# Nanobody design against a PqqD family protein

The target is a PqqD family protein from an Anaerolineales bacterium.

Target sequence: MIEQGTPKIAPEIIWRFMDDSAVVISPAGGNVRVLNGMGTIIWKMLAQEENTQSIHQYLVTHYEVSPEQAQQDLRTFLNDLTERGLLVW

Starting nanobody, numbered sequentially like the target: QVQLVESGGGLVQAGGSLRLSCAASRRILFLEAMAWFRQAPGKEREFVAKIRWDDGSTTYGDSVKGRFTISRDKGKNTVYLQMDSLKPEDTAVYYCAASILDPSTTGEEDYLYWGQGTQVTVSS

Backbone model:
Amino acid sequence: MIEQGTPKIAPEIIWRFMDDSAVVISPAGGNVRVLNGMGTIIWKMLAQEENTQSIHQYLVTHYEVSPEQAQQDLRTFLNDLTERGLLVW
Amino acid sequence: QVQLVESGGGLVQAGGSLRLSCAASRRILFLEAMAWFRQAPGKEREFVAKIRWDDGSTTYGDSVKGRFTISRDKGKNTVYLQMDSLKPEDTAVYYCAASILDPSTTGEEDYLYWGQGTQVTVSS
């Protein structure tokens, strides 16, 4: 299940959009990460503080994926970002 | 759940060739890269090769560079490892892995999806 709430980009994270990609820097580790096309789209939605339900609906509407598959992949993505300190809930 | 399933392992003579396949049970929406790792008995898991999913760029571990080739078929959600000039020290369980963020070349912690592994045994 997707966790309830609105995840937010952690305030210490430095990020920008470069061409077609989100470039994200974690100050604590200095790690630079370049998100792929779909990750960048979701990052834009997170930057606009869209909730998880809205993001899930976007995935189901725009991709050939079942609601259950989109939920699983979105949960994995958001949890990974959270564990890396990029998102707060 | 996404499952990664390896196939193509087996017993081969030194100097021979083998091709491994790894198919994802479905598309992984945020897939960034797929990779092969290997683990010999009593040793830690070792990075073998990585392919970035969108542009196909590749990275190889030093011990396999020039002998192994990673490739992918995006339409089949499948990654391949062509192993040529096999040596007994290549004997290991080979694991397929997938990441959803830009992985390091050696960091297995960056890979969130893992297969069960396929045994490759190279005899002299």

All structures and effects described here come from computational predictions of the binding interface, not from measurements.

## F30L, L31F and D110F

This mutant is predicted to bind far worse than the starting design. Originally, Phe30 in CDR1 nestles among the target's Met38, Ile42, Leu59, Leu74 and Phe77, and Leu31's backbone hydrogen-bonds to target Asn36. Asp110 in CDR3 pairs with target Arg84. The mutant cannot be placed reliably, so its contacts offer no explanation.

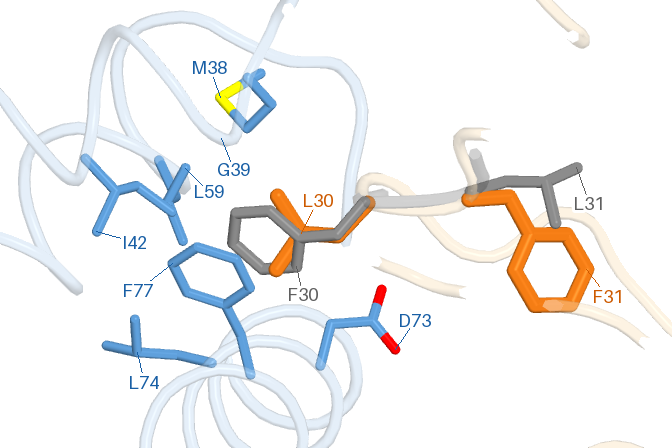
F30L and L31F near target Met38, Ile42 and Phe77, with old side chains gray, new ones orange and target residues blue. Here and below, any dashes link polar atoms that lie close in one sampled model; some don't hold up in repeat predictions, and the text doesn't count them.

## R26Y, L101F and E109L

Computed binding drops steeply. In CDR1, Tyr26 keeps Arg26's contacts with target Gln69 and Gln72 but, being neutral, loses the salt bridge to target Asp73, a plausible cost. In CDR3, Phe101 adds packing against the target's Arg33 and Leu35, and Leu109 gains a backbone hydrogen bond to its Arg84.

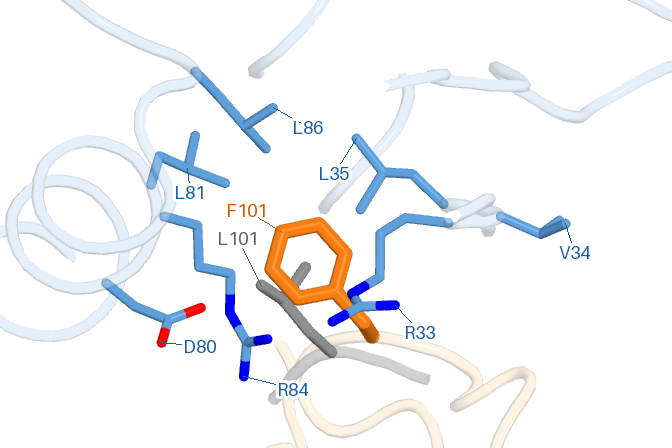
L101F beside target Arg33, Leu35, Leu81 and Arg84.

## R26K, L29F and L31P

The mutant is predicted to bind much worse, and its position on the target is uncertain. Leu29 had rested against target Met38, Val65, Ala70 and Asp73, where a ring may fit poorly. Lys26 preserves the charge, while Pro31 restricts the backbone and removes its amide hydrogen. Any of these swaps could contribute.

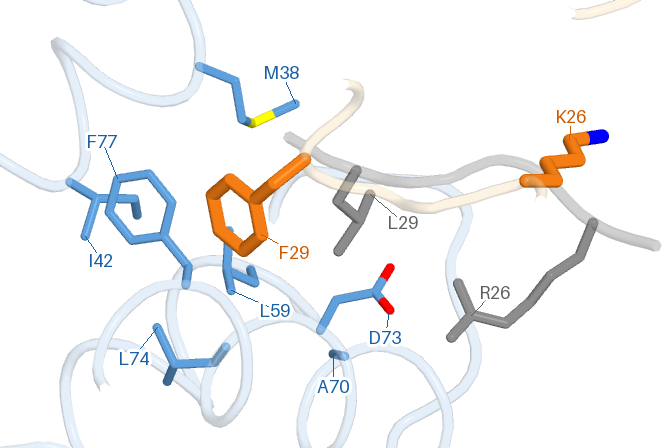
L29F and R26K near target Met38, Ala70 and Asp73.

## L29F and Y113W

Computed binding goes down. Phe29 still meets the target's Met38 and Val65 but no longer packs against its Ala70 or Asp73, and the neighbouring binder Phe30 loses target Leu59. Trp113 in CDR3 gains contact with target Thr76. The larger ring at 29 may unsettle CDR1 enough to outweigh gains elsewhere.

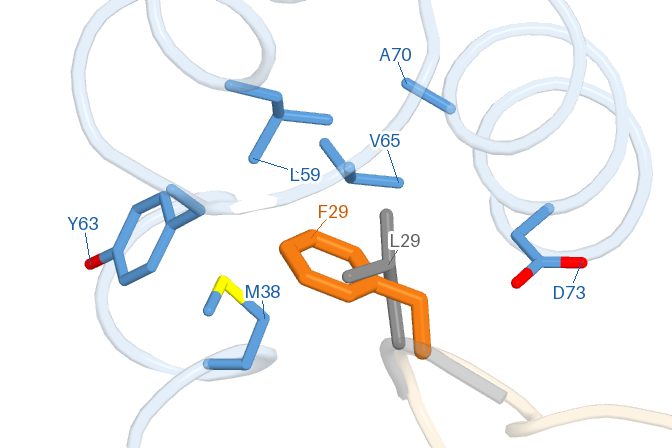
L29F among target Met38, Val65, Ala70 and Asp73.

## L31R, I100Y and D102S

These swaps lower computed binding sharply. Arg31 loses the backbone hydrogen bond that Leu31 makes to target Asn36, which may loosen CDR1. In CDR3, Tyr100 covers target Thr76 and Phe77 as isoleucine does, and Ser102 gains a backbone pairing with target Val34. The starting design remains the running best.

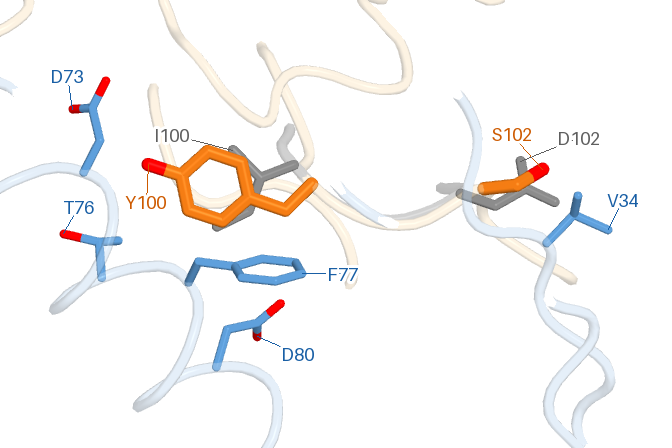
I100Y and D102S with target Val34, Thr76 and Phe77.

## E32Y and I100N

This mutant is predicted to bind better and becomes the running best. Glu32 in CDR1 only grazes the target, whereas Tyr32 lies along its Val34, Leu35 and Asn36. An aromatic ring probably suits this largely nonpolar strand better than a carboxylate.

Asn100 keeps target Phe77 but gives up Thr76. The binder's Leu29 also gains a backbone hydrogen bond to target Asn36, and its Phe30 reaches target Gly39. Both swaps carry forward, though their separate effects are unknown.

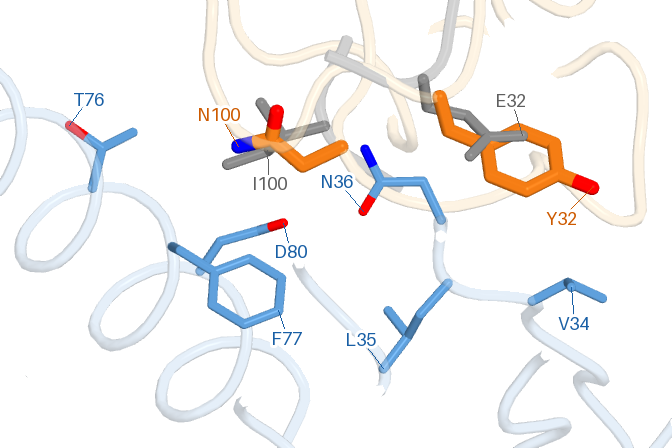
E32Y and I100N with target Val34, Leu35, Asn36 and Phe77.

## L29Q and R52Q

Computed binding falls relative to the new running best. Gln29 keeps leucine's packing partners but loses the backbone bond to target Asn36, and binder Phe30 slips off target Leu59. A polar amide may be ill suited to the target's Met38 and Val65. In CDR2, Gln52 gives up only a faint contact with target Ser21.

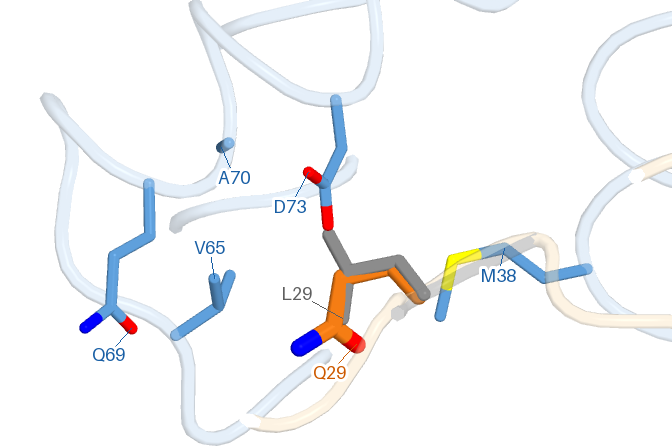
L29Q beside target Met38, Val65 and Asp73.

## N100G and L101Y

The pair is predicted to bind far worse. Without a side chain, Gly100 hardly reaches target Phe77. Tyr101 hydrogen-bonds to target Asp80 and Arg84 but leaves Leu81, and CDR1 loses its recently gained contacts with target Asn36 and Gly39. The new polar bonds seem a poor exchange for the lost packing.

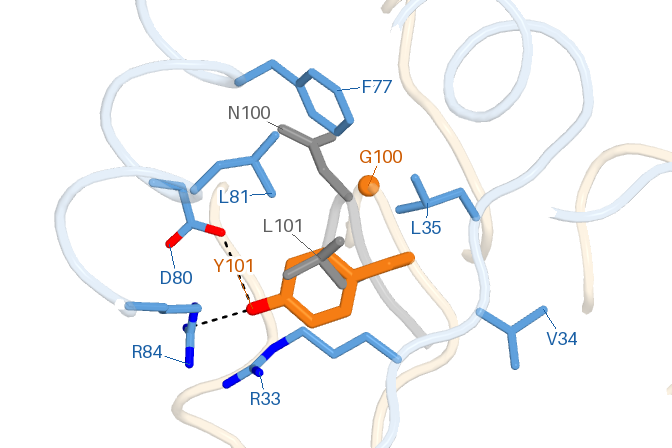
L101Y and N100G near target Phe77, Asp80, Leu81 and Arg84.

## L31F and L112R

Computed binding goes down by a wide margin. Phe31 retains the backbone bond to target Asn36. In CDR3, Arg112 still lies against target Asp80, as leucine does, and adds salt bridges to it and Glu83. It also brings positive charge close to target Arg84. That repulsion may hurt, as may losing leucine at 31.

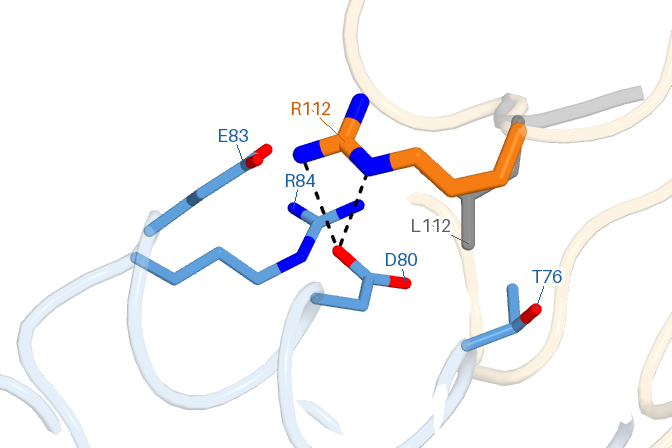
L112R among target Asp80, Glu83 and Arg84.

## L31H and L112A

Here the binder is predicted to bind much worse. Ala112 is too short to keep leucine's packing against target Asp80. His31 preserves its backbone bond to target Asn36, but binder Leu29 loses its own. Both loops appear to give up some hold.

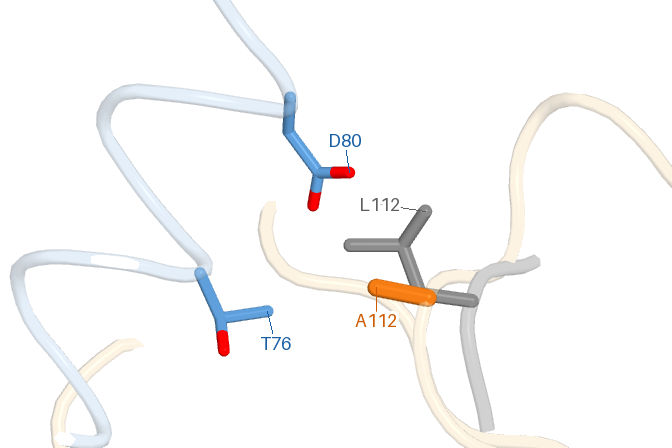
L112A beside target Thr76 and Asp80.

## L112I and Y113R

Computed binding is essentially unchanged, and neither swap is kept. Ile112 rests against target Asp80 much as leucine does. Arg113 trades tyrosine's light touch on target Thr76 for a salt bridge to Asp73, whose benefit may be offset by the cost of taking the charges out of water.

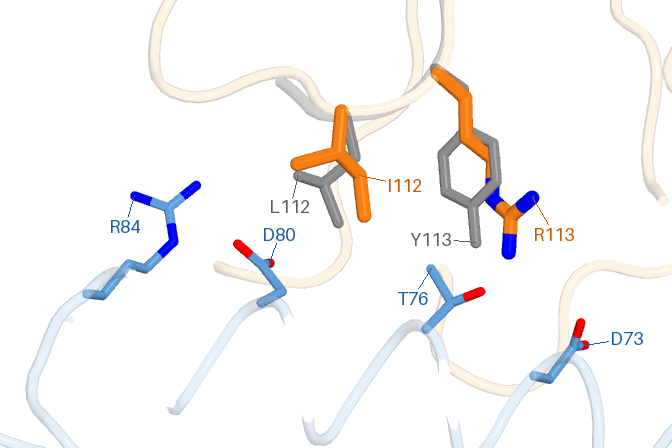
L112I and Y113R near target Asp73, Thr76 and Asp80.

## L29V, R52Q and L112F

This combination sends computed binding far down. The shorter Val29 loses target Val65 and the backbone bond to target Asn36. Gln52 makes no lasting contact, while Phe112 spans target Thr76 and Asp80. Valine's reduced reach is a plausible cause, although Gln52 also appears in an earlier weaker mutant.

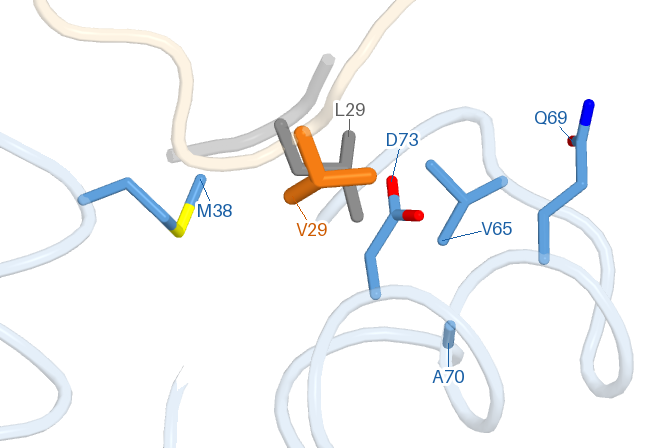
L29V near target Met38, Val65 and Asp73.

## R52K, S104G and D110A

The mutant is predicted to bind about as well as the running best, which stays in place. Ala110 gives up aspartate's salt bridges to target Arg33 and Arg84, suggesting that these add little overall. Lys52 and Gly104 in CDR3 shed only marginal contacts with target Ser21 and Val32, respectively.

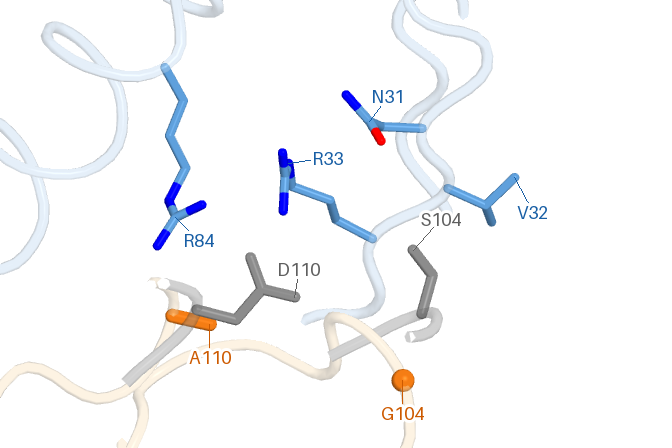
D110A and S104G near target Val32, Arg33 and Arg84.

## D102E and Y113F

Computed binding holds level, so these swaps are set aside. Like aspartate in the running best, Glu102 pairs with target Val34 backbone to backbone, an interaction that need not depend on side-chain length. Phe113 settles more closely against target Thr76 than tyrosine does, without evident benefit.

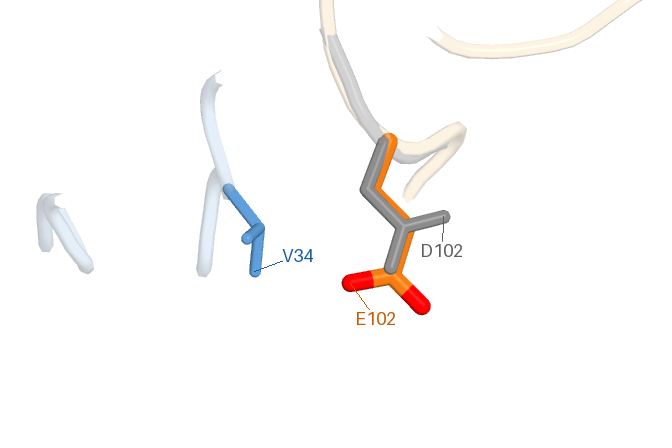
D102E beside target Val34.

## N100L, L101F and Y113F

Computed binding goes up, and all three swaps enter the running best. Leu100 replaces a polar amide against target Phe77, probably a better match for that ring. Phe101 stays against target Arg33 and Arg84, where an aromatic face can suit arginine, but leaves Leu35 and Leu81. Phe113 lies against target Thr76.

The gain comes despite losing the bond from binder Leu29 to target Asn36 and the salt bridge from binder Asp110 to target Arg33. Phe101 and Phe113 have each appeared in mutants that brought no gain, so Leu100 or the combination may be responsible.

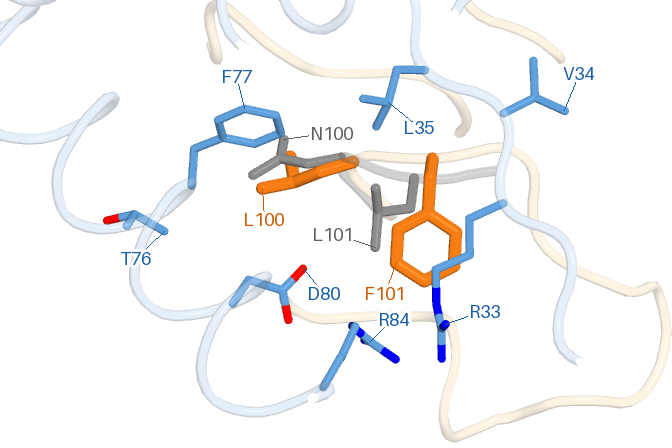
L101F and N100L with target Arg33, Phe77 and Arg84.

## R26Y and L31R

This mutant is predicted to bind far worse than the running best. Tyr26 still touches target Gln69 but forfeits the salt bridge to Asp73, as it did before. Arg31 keeps the backbone bond to target Asn36, so the contacts do not reveal any cost of that swap.

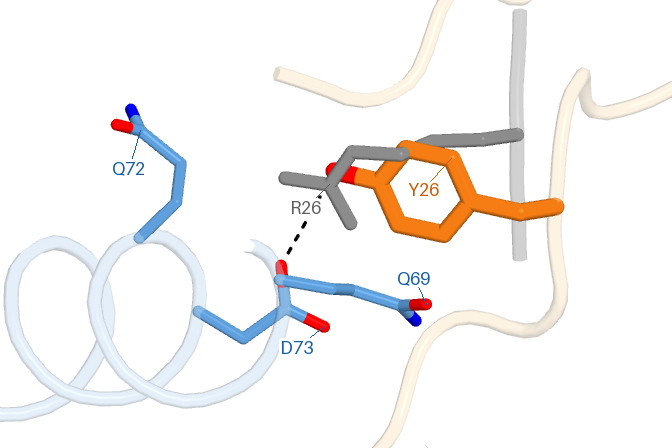
R26Y near target Gln69, Gln72 and Asp73.

## What this target wants

The best design carries E32Y, I100L, L101F and Y113F. It has a confidently modelled interface and is predicted to bind far better than the start.

Final sequence: QVQLVESGGGLVQAGGSLRLSCAASRRILFLYAMAWFRQAPGKEREFVAKIRWDDGSTTYGDSVKGRFTISRDKGKNTVYLQMDSLKPEDTAVYYCAASLFDPSTTGEEDYLFWGQGTQVTVSS

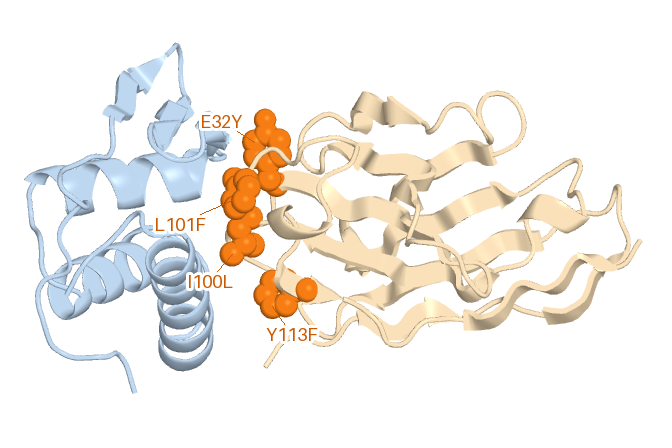
The final complex, with the target pale blue, the binder pale orange and side chains that differ from the start as orange spheres.

In CDR1, the predictions favor Arg26 opposite target Asp73, Leu29 against target Met38 and Val65, and Phe30 in the hydrophobic patch formed by the target's helices. They also favor Leu31 beside target Asn36 and aromatic Tyr32 along the strand at target Val34 and Leu35.

In CDR3, they favor leucine at 100 against target Phe77, phenylalanine at 101 against target Arg33 and Arg84, and leucine or isoleucine at 112 against target Asp80. The backbone at 102 pairs with target Val34 with either acidic side chain. Position 113 takes phenylalanine, tyrosine or arginine, and the charge at 110 appears dispensable.

Swaps to avoid are those that replace Arg26, Leu29 or Leu31, strip the side chain from 100, or put alanine or arginine at 112. Each comes with lower computed binding, though always alongside other swaps. Overall, the predictions favor well-fitted nonpolar packing over additional salt bridges.